# Single-residue replacements in a nanobody against a GMP synthase domain

The target was the glutamine amidotransferase type-1 domain of GMP synthase [glutamine-hydrolyzing] from Chlamydia caviae.

Target sequence: NILILDFGSQYTNVLAKKIRLLSVFCEVLTWNTPLEKILQISPSGLIFSGGPHSVYQENSPKVDKEIYNSNIPILGVCYGMQLIARDFGSEVQGGKSEFGYTPIVFYPSELFKGLVDQDAFHTEIRMSHCDSVVIPPKDFFVIASSQHCPIAAIECPEKKLFGLQFHPEVSDSQAVGDKILSNFVKHICQASET

Starting nanobody (VHH), numbered sequentially along the chain: EVQLVESGGGLVQTGGSLRLSCTASGSLLIFIVVGWYRQVPGTQYELVAGIIHRRILVYEDSVKGRFTISRDNAKNTLYLQMNSLKPEDTGMYYCAGIGRLAGSNSWGQGTQVTVSS

The predicted pose of the binder on its target:
Amino acid sequence: NILILDFGSQYTNVLAKKIRLLSVFCEVLTWNTPLEKILQISPSGLIFSGGPHSVYQENSPKVDKEIYNSNIPILGVCYGMQLIARDFGSEVQGGKSEFGYTPIVFYPSELFKGLVDQDAFHTEIRMSHCDSVVIPPKDFFVIASSQHCPIAAIECPEKKLFGLQFHPEVSDSQAVGDKILSNFVKHICQASET
Amino acid sequence: EVQLVESGGGLVQTGGSLRLSCTASGSLLIFIVVGWYRQVPGTQYELVAGIIHRRILVYEDSVKGRFTISRDNAKNTLYLQMNSLKPEDTGMYYCAGIGRLAGSNSWGQGTQVTVSS
């Protein structure tokens, strides 16, 4: 099963639906669900949703950092990516508003397996308004760069941690998002079908 | 680890020009993103101009048409040509590179640009 921690995204239900279309059980819980409950559920993977907050603000939604030592693969989307990056020492700050399709480069990586065969894959993807990671976490790879978000995706395969600065669940993102979600759920998390 | 050292900052009057240089201790081509950030005292860092995947040029909106980023691979040097400077361009300018591999990121010590009325 896949567990989504909801940080307030308007797209959380769409994301859950996309995961269920892969024939995988998916449950949505609030971001402040106690770590012990998450561990008792023992999901095959976690997804941190987007949300309207900024990680640099006081009282922003957070997780217990011990979750990162649980061996549960984690994919952070927008706010969720920024939270992971900050928790691993990166600097996140407010960015300029960006809308519409923008050039993006995807690099070979665990998260983009099957999407990127060699050196790089160039396309356009719809970007949303959000904060940006200014300095990547030291132990993470940058796996995508866009015109308005130079650090548009990150991964730490050893810890099975991944982040996207765009919404893979939104239909406007073409089939790229579906392929990324499928790879995370099926290949990385190895979630059982139902 | 590639070191980055900025130079070319200084005091200039409104409407003037400056050219910033960023000299690398090794090839700039190891960076998938290389560019210039600036910080006005009391504010957050702002990406001013960058080169993504060795060819895609990006600029912050307020500097488009006035600033030009370029590089000279033979000299391992990144440039920022700043024309028609305005007082709001005042700040500390940093050269930064982001590598594809873990631990290959670099950030310079900065060079001050001050634009007087």
């Amino acid at each position: 099963n896949i567990l989504i921690l909801d940080f307030g995204s308007q797209y959380t239900n769409v994301l859950a639906k996309k995961i269920r279309l892969l024939s995988v059980f998916c449950e949505v819980l609030t971001w402040n669900t106690p770590l012990e409950k998450i561990l008792q559920i023992s999901p095959s993977g976690l997804i941190f949703s987007g949300g309207p907050h900024s990680v640099y603000q006081e009282n922003s939604p957070k997780v217990d950092k011990e979750i990162y030592n649980s061996n549960i693969p984690i994919l952070g989307v927008c706010y969720g990516m920024q939270l992971i990056a900050r928790d691993f020492g990166s600097e996140v700050q407010g960015g300029k508003s960006e809308f519409g399709y923008t050039p993006i480069v995807f690099y070979p990586s665990e998260l983009f397996k099957g999407l990127v065969d060699q050196d790089a894959f160039h396309t356009e993807i719809r970007m949303s308004h959000c904060d940006s990671v200014v300095i990547p976490p030291k132990d993470f790879f940058v796996i995508a760069s866009s015109q308005h978000c130079p650090i548009a995706a990150i991964e730490c395969p050893e810890k099975k941690l991944f982040g996207l600065q765009f919404h893979p669940e939104v239909s406007d993102s073409q089939a790229v998002g579906d392929k990324i979600l499928s790879n995370f759920v099926k290949h990385i998390c190895q979630a059982s079908e139902t | 680890e590639v070191q980055l050292v900025e130079s070319g900052g200084g005091l200039v009057q409104t409407g003037g020009s400056l050219r910033l240089s960023c000299t690398a201790s090794g090839s700039l081509l190891i960076f998938i993103v290389v560019g210039w950030y600036r910080q006005v005292p009391g504010t957050q860092y702002e990406l001013v101009a960058g080169i993504i995947h060795r060819r895609i040029l990006v600029y912050e909106d307020s500097v488009k048409g006035r600033f030009t980023i370029s590089r000279d691979n033979a000299k391992n040097t990144l440039y920022l040509q700043m024309n028609s400077l305005k007082p709001e361009d005042t700040g500390m300018y940093y050269c930064a590179g982001i590598g594809r591999l873990a631990g290959s990121n670099s950030w310079g010590q900065g060079t001050q640009v001050t634009v007087s009325s």

All structures were computer models, and every effect on binding was predicted from them rather than measured.

1. The replacement I52L, in CDR2 of the starting design, was computed to be favorable. Ile52 had only grazed target Ser145, Ser146 and Gln147, whereas leucine settled against the serines and reached target Val105. Elsewhere, binder Ile32 gained a backbone hydrogen bond to target Tyr107, binder Ile56 took over from His53 against target His122, and binder Trp107 left target Val134. Since leucine and isoleucine differ only in where they branch, the gain probably came from shape. This variant became the current lead.

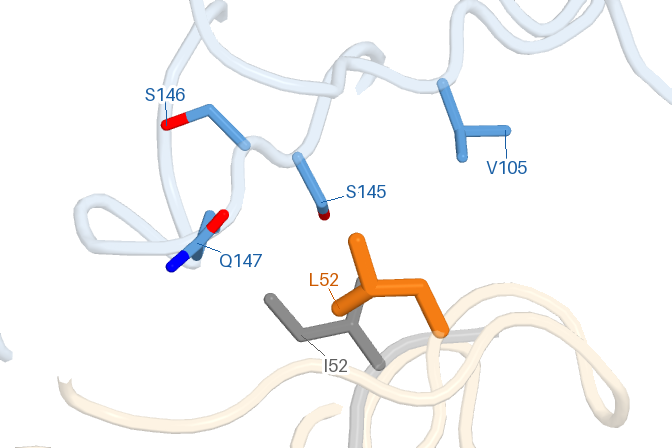
The I52L replacement, with the old side chain in gray, the new one in orange, and target Val105, Ser145, Ser146 and Gln147 in blue. Only one of the repeated predictions is pictured each time, with dashes for its possible hydrogen bonds; the text counts only contacts that most of the models share.

2. N105S, in CDR3, was predicted to stabilize the complex and was carried forward. Asn105 had rested against target Pro136, which the shorter serine hardly reached, while binder Leu101 gained contact with target Asp139. The reduced contact at the replaced position does not explain the improvement, although a smaller residue may have let the loop settle differently.

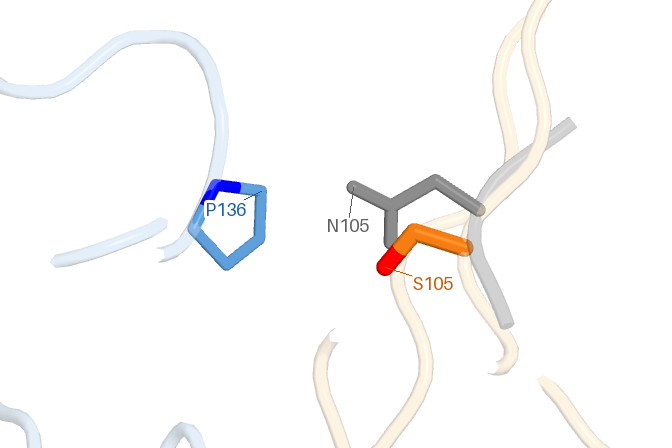
The N105S replacement beside target Pro136.

3. With L52Y, in CDR2, the nanobody was much less likely to bind, by the model. Tyrosine kept contact with target Ser146 but exchanged Val105 and Ser145 for Gln147 and Pro150, and it hydrogen-bonded to the Gln147 backbone. Next to it, binder His53 left target Val105 and traded its hydrogen bond with Asp119 for bonds with Tyr107 and His122. Binder Ile32 also lost its backbone bond to target Tyr107. The ring was probably too large for the space that leucine filled, and Leu52 was retained.

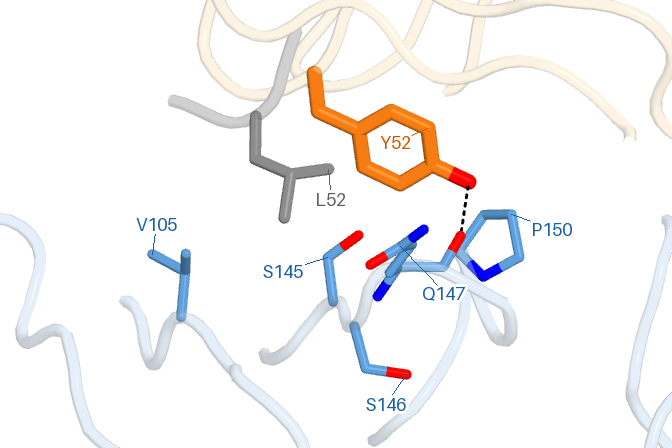
The L52Y replacement with target Val105, Ser145, Ser146, Gln147 and Pro150.

4. The CDR3 variant I98M was computed to be unfavorable and was not kept. Methionine lay against target Pro150 and Ile151 just as isoleucine had, so the contacts do not account for the difference. One possibility is that the more flexible chain cost more to hold in place without reaching anything new.

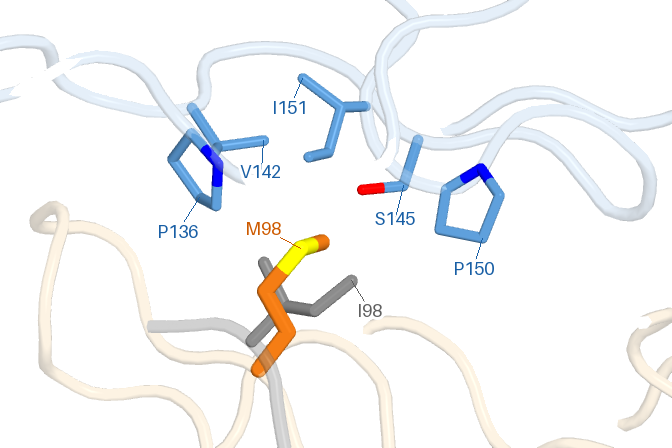
The I98M replacement with target Pro136, Val142, Ser145, Pro150 and Ile151.

5. A102L, also in CDR3, made the nanobody more likely to bind, by the model. Alanine had touched target Pro136 and formed a main-chain hydrogen bond with Phe140. Leucine preserved both and extended to target Pro137, Phe140, Phe141, Val142 and Ile151, while binder Gly103 gained a main-chain bond with target Lys138. Filling this nonpolar patch apparently outweighed losses in CDR1, where binder Ile32 gave up its bond to target Tyr107 and its contact with Val142, and binder Val33 left target Pro150. The variant became the current lead.

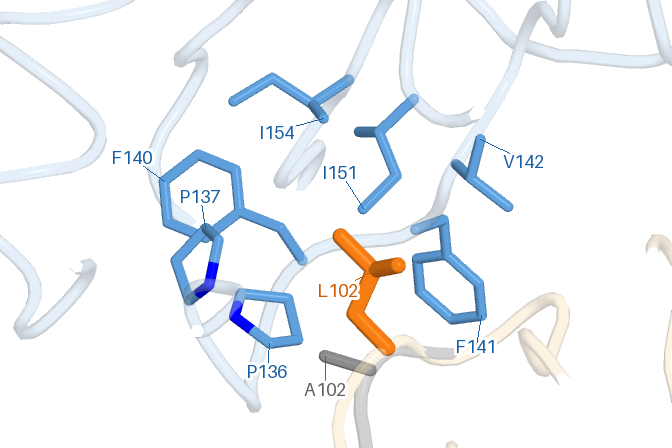
The A102L replacement among target Pro136, Pro137, Phe140, Phe141, Val142, Ile151 and Ile154.

6. H53G, in CDR2, was predicted to destabilize the complex strongly. The histidine had lain against target Val105, Tyr107 and Ala120, whereas glycine offered only a backbone hydrogen bond to Tyr107. The salt bridge from binder Arg55 to target Asp119 was among the further losses, although CDR1 regained contact with target Val142 and Pro150. Removing the ring probably left this surface uncovered and loosened the loop. His53 was kept.

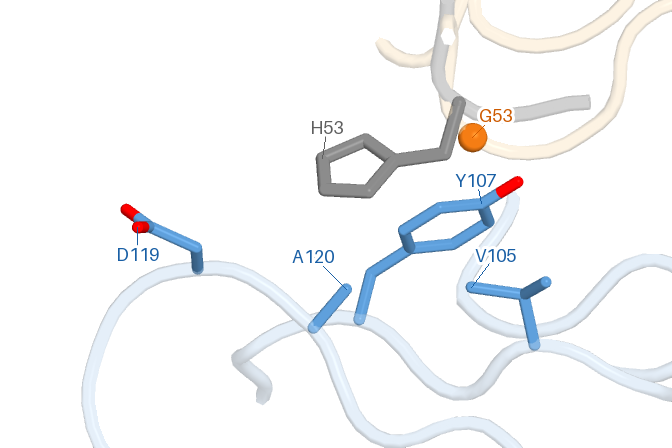
The H53G replacement with target Val105, Tyr107, Asp119 and Ala120.

7. The effect of L101R, in CDR3, was computed to be highly unfavorable, and the current lead stood. Leucine had contacted target Asp139 and Phe141. Arginine kept only Phe141 and formed no salt bridge with the aspartate, despite its opposite charge. Adjacent binder Leu102 shifted from target Pro136 and Pro137 toward Lys138 and lost its main-chain bond with Phe140, which suggests that the long, charged side chain disturbed the seating of the loop.

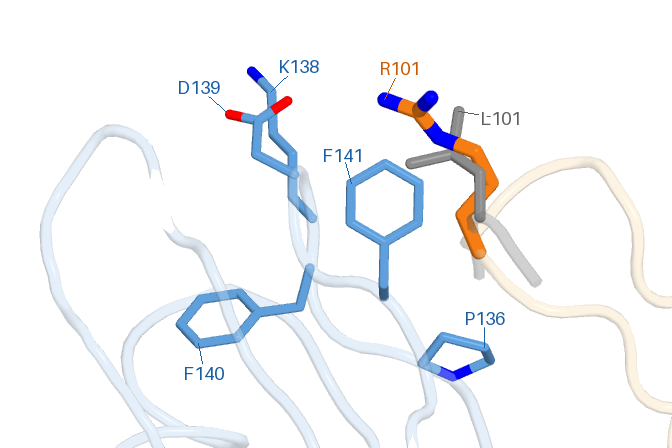
The L101R replacement with target Pro136, Lys138, Asp139, Phe140 and Phe141.

8. By the model, the CDR1 variant I32L was less likely to bind than the current lead. Both side chains touched target Tyr107, but with leucine present, binder Arg100 lost its own contact with that residue. The branching of isoleucine may leave room for both binder residues at the ring. Ile32 was retained.

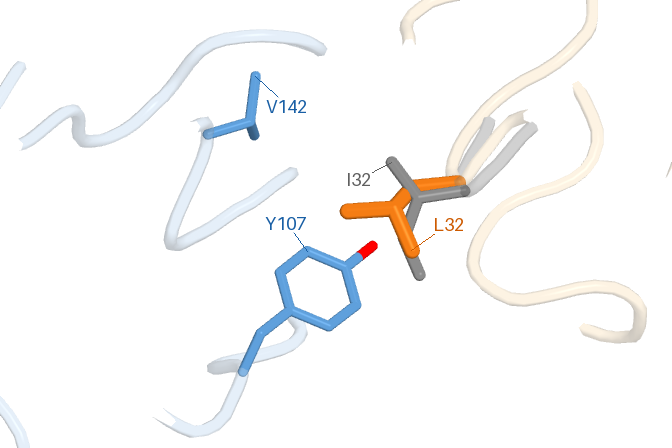
The I32L replacement beside target Tyr107 and Val142.

9. A large destabilization was predicted for V58P, in CDR2, and the variant was set aside. Proline kept the valine's contact with target Gln147 and added His148. Despite some gains elsewhere, binder Leu52 came away from target Val105 and Ser146, and binder Leu47 from target Pro150. Proline restricts the backbone and lacks an amide hydrogen, so it may have distorted the segment that positions these leucines.

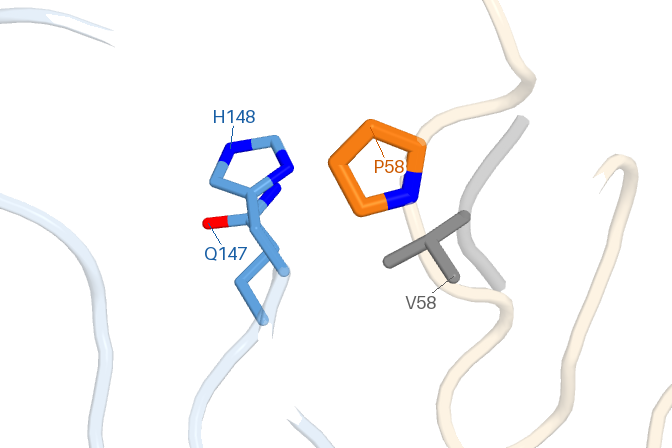
The V58P replacement with target Gln147 and His148, the old binder laid onto the new pose.

10. L102Y, in CDR3, was computed to be very unfavorable. Tyrosine contacted target Ile135, Pro137 and Lys138, abandoning Pro136, Phe140, Phe141, Val142 and Ile151. The main-chain bond with target Phe140 disappeared, as did that between binder Gly103 and target Lys138. The rigid, hydroxyl-bearing ring seemingly could not fit where leucine had and displaced the backbone. Leu102 stayed in the current lead.

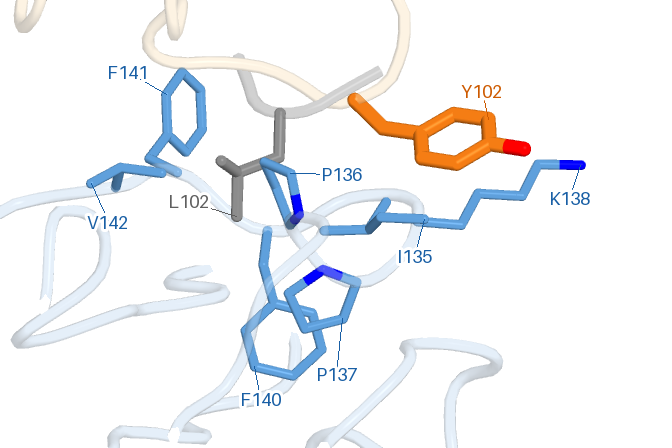
The L102Y replacement with target Ile135, Pro136, Pro137, Lys138, Phe140, Phe141 and Val142.

11. At the same position, L102I left the nanobody far less likely to bind, by the model, and was not adopted. Isoleucine retained the main-chain bond with target Phe140 and much of the packing, and it added Lys138, but it missed Phe141 and Ile151. Binder Arg55 also lost its salt bridge to target Asp119. Hydrophobicity alone thus appeared insufficient, and leucine, which branches farther from the backbone, probably reached into the patch better.

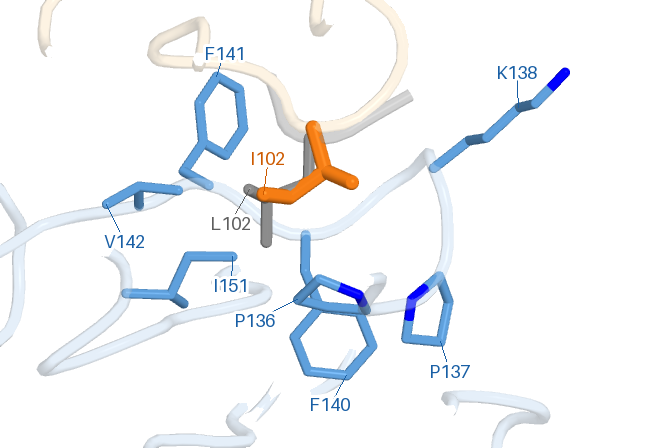
The L102I replacement with target Pro136, Pro137, Lys138, Phe140, Phe141, Val142 and Ile151.

12. The CDR3 replacement R100P was predicted to destabilize the complex greatly and was dropped. Arg100 had lain against target Tyr107, hydrogen-bonded through its side chain to the backbone of Pro108 and Val142, and paired its own main chain with Val142. The proline variant could not be placed reliably on the target, so its contacts are unknown. Chemically, proline can supply neither the side-chain hydrogen bonds nor a backbone amide hydrogen.

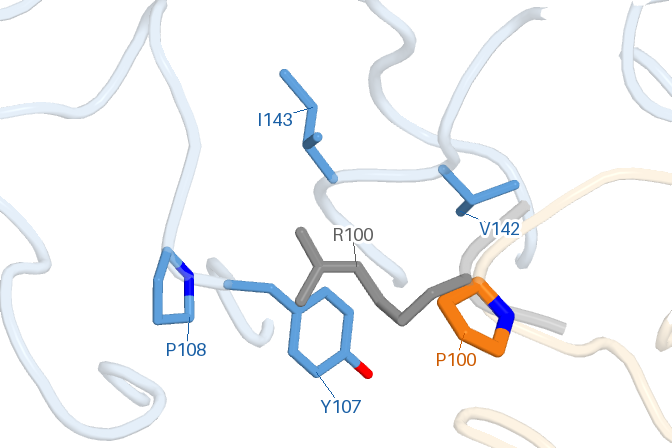
The R100P replacement with target Tyr107, Pro108, Val142 and Ile143.

13. R100M was computed to be strongly unfavorable relative to the current lead. Methionine preserved the contact with target Tyr107 and the main-chain pairing with Val142, but not the side-chain hydrogen bonds to the backbone of Pro108 and Val142. This points to the guanidinium group, a good donor to backbone carbonyls, as a major part of the arginine's contribution. Arg100 was retained.

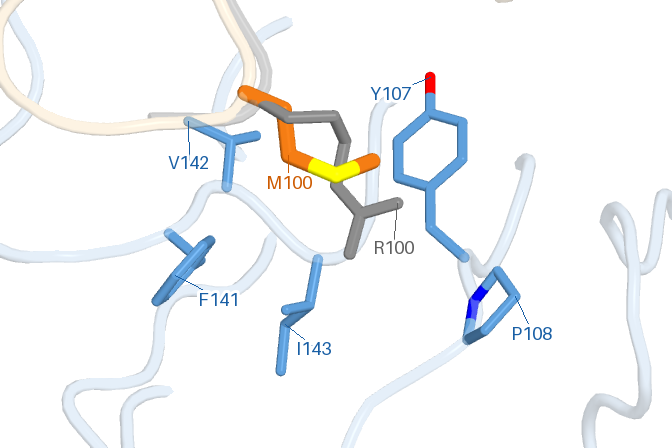
The R100M replacement with target Tyr107, Pro108, Phe141, Val142 and Ile143.

14. For G103S, in CDR3, the model made binding much less likely, and the glycine was kept. Its main-chain bond with target Lys138 was lost, and serine found no lasting partner. Binder Leu102 left target Phe141 and binder Leu47 left target Pro150. Gains elsewhere, including a salt bridge from binder Glu60 to target Lys96, did not compensate. Glycine may permit a backbone conformation here that a side chain hinders.

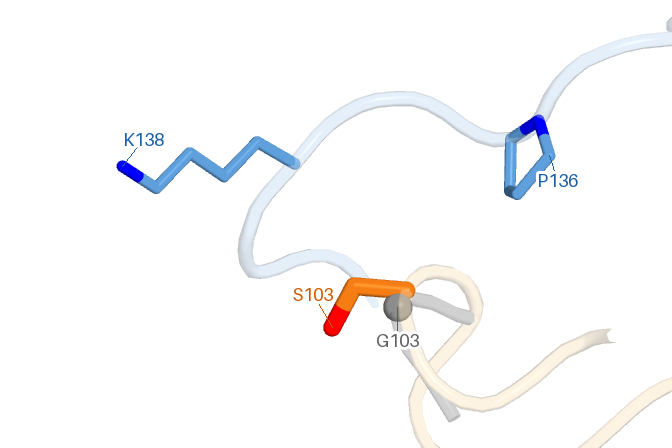
The G103S replacement beside target Pro136 and Lys138.

15. R100V, in CDR3, was predicted to be severely destabilizing and was not carried forward. Valine maintained the main-chain pairing with target Val142 but lost both the arginine's contact with Tyr107 and its side-chain hydrogen bonds. A salt bridge again appeared between binder Glu60 and target Lys96. The short, nonpolar side chain presumably lacked both the reach and the donor groups that this site favored.

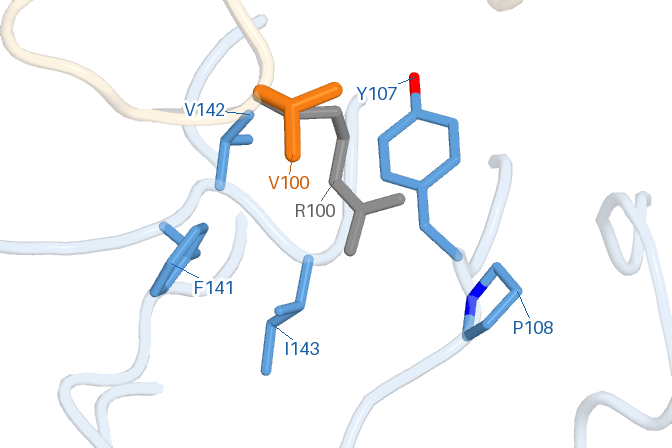
The R100V replacement with target Tyr107, Pro108, Phe141, Val142 and Ile143.

16. The variant R100S was computed to be far less favorable than the current lead, which remained unchanged. Of the arginine's interactions, only the main-chain pairing with target Val142 survived. Alongside some gains outside the loop, binder Leu101 lost target Asp139 and binder Leu102 lost target Pro136. Serine can donate a hydrogen bond, but it was probably too short to reach the carbonyls that arginine engaged.

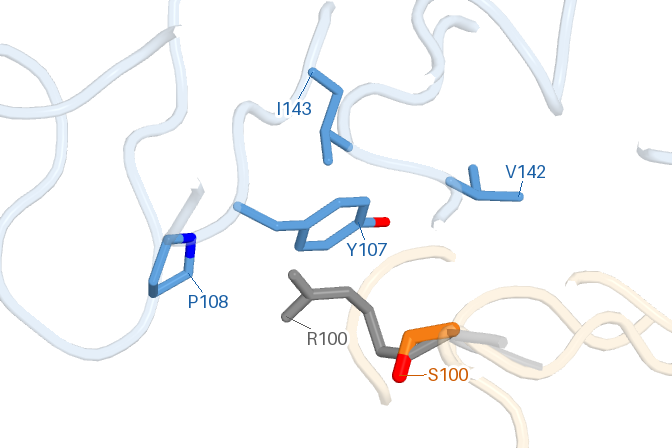
The R100S replacement with target Tyr107, Pro108, Val142 and Ile143.

The best design overall was I52L+N105S+A102L. By the model, it was far more likely to bind than the starting nanobody, and its interface was predicted with confidence.

Final sequence: EVQLVESGGGLVQTGGSLRLSCTASGSLLIFIVVGWYRQVPGTQYELVAGILHRRILVYEDSVKGRFTISRDNAKNTLYLQMNSLKPEDTGMYYCAGIGRLLGSSSWGQGTQVTVSS

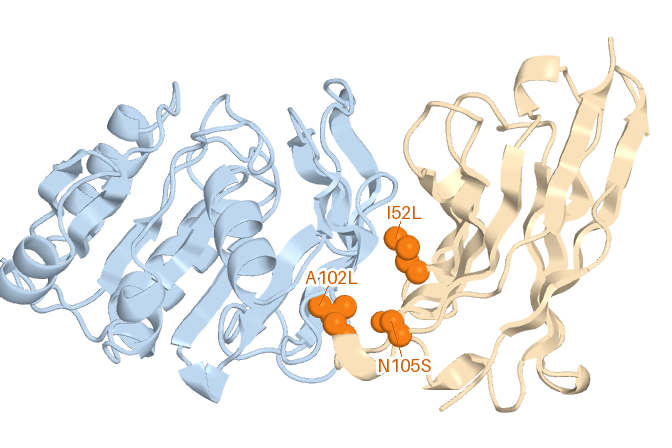
The whole final complex, with the target in pale blue, the binder in pale orange and the side chains that differ from the start as orange spheres.

Against this target, the predictions favored a CDR3 whose backbone pairs with target Lys138, Phe140 and Val142. Within that loop, they preferred arginine at 100 to cover target Tyr107 and bond to nearby backbone, and leucine at 102 to fill the nonpolar patch around target Phe141 and Ile151. Binder Ile98, Leu101, Gly103 and a small serine at 105 each did better than the alternative tried. In CDR2, the predictions favored leucine at 52 against target Val105, Ser145 and Ser146, and a histidine ring at 53 against target Val105, Tyr107 and Ala120. Isoleucine was preferred at 32 in CDR1. Framework residues Gln44, Tyr45 and Leu47 of the binder also met the target but were not varied.

The predictions argued against tyrosine at binder positions 52 and 102, proline at 58 and 100, arginine at 101, a side chain at 103, and removal of the His53 ring or the Arg100 guanidinium. They also distinguished leucine from isoleucine at 32, 52 and 102, favoring nonpolar side chains matched to each site in shape as well as size.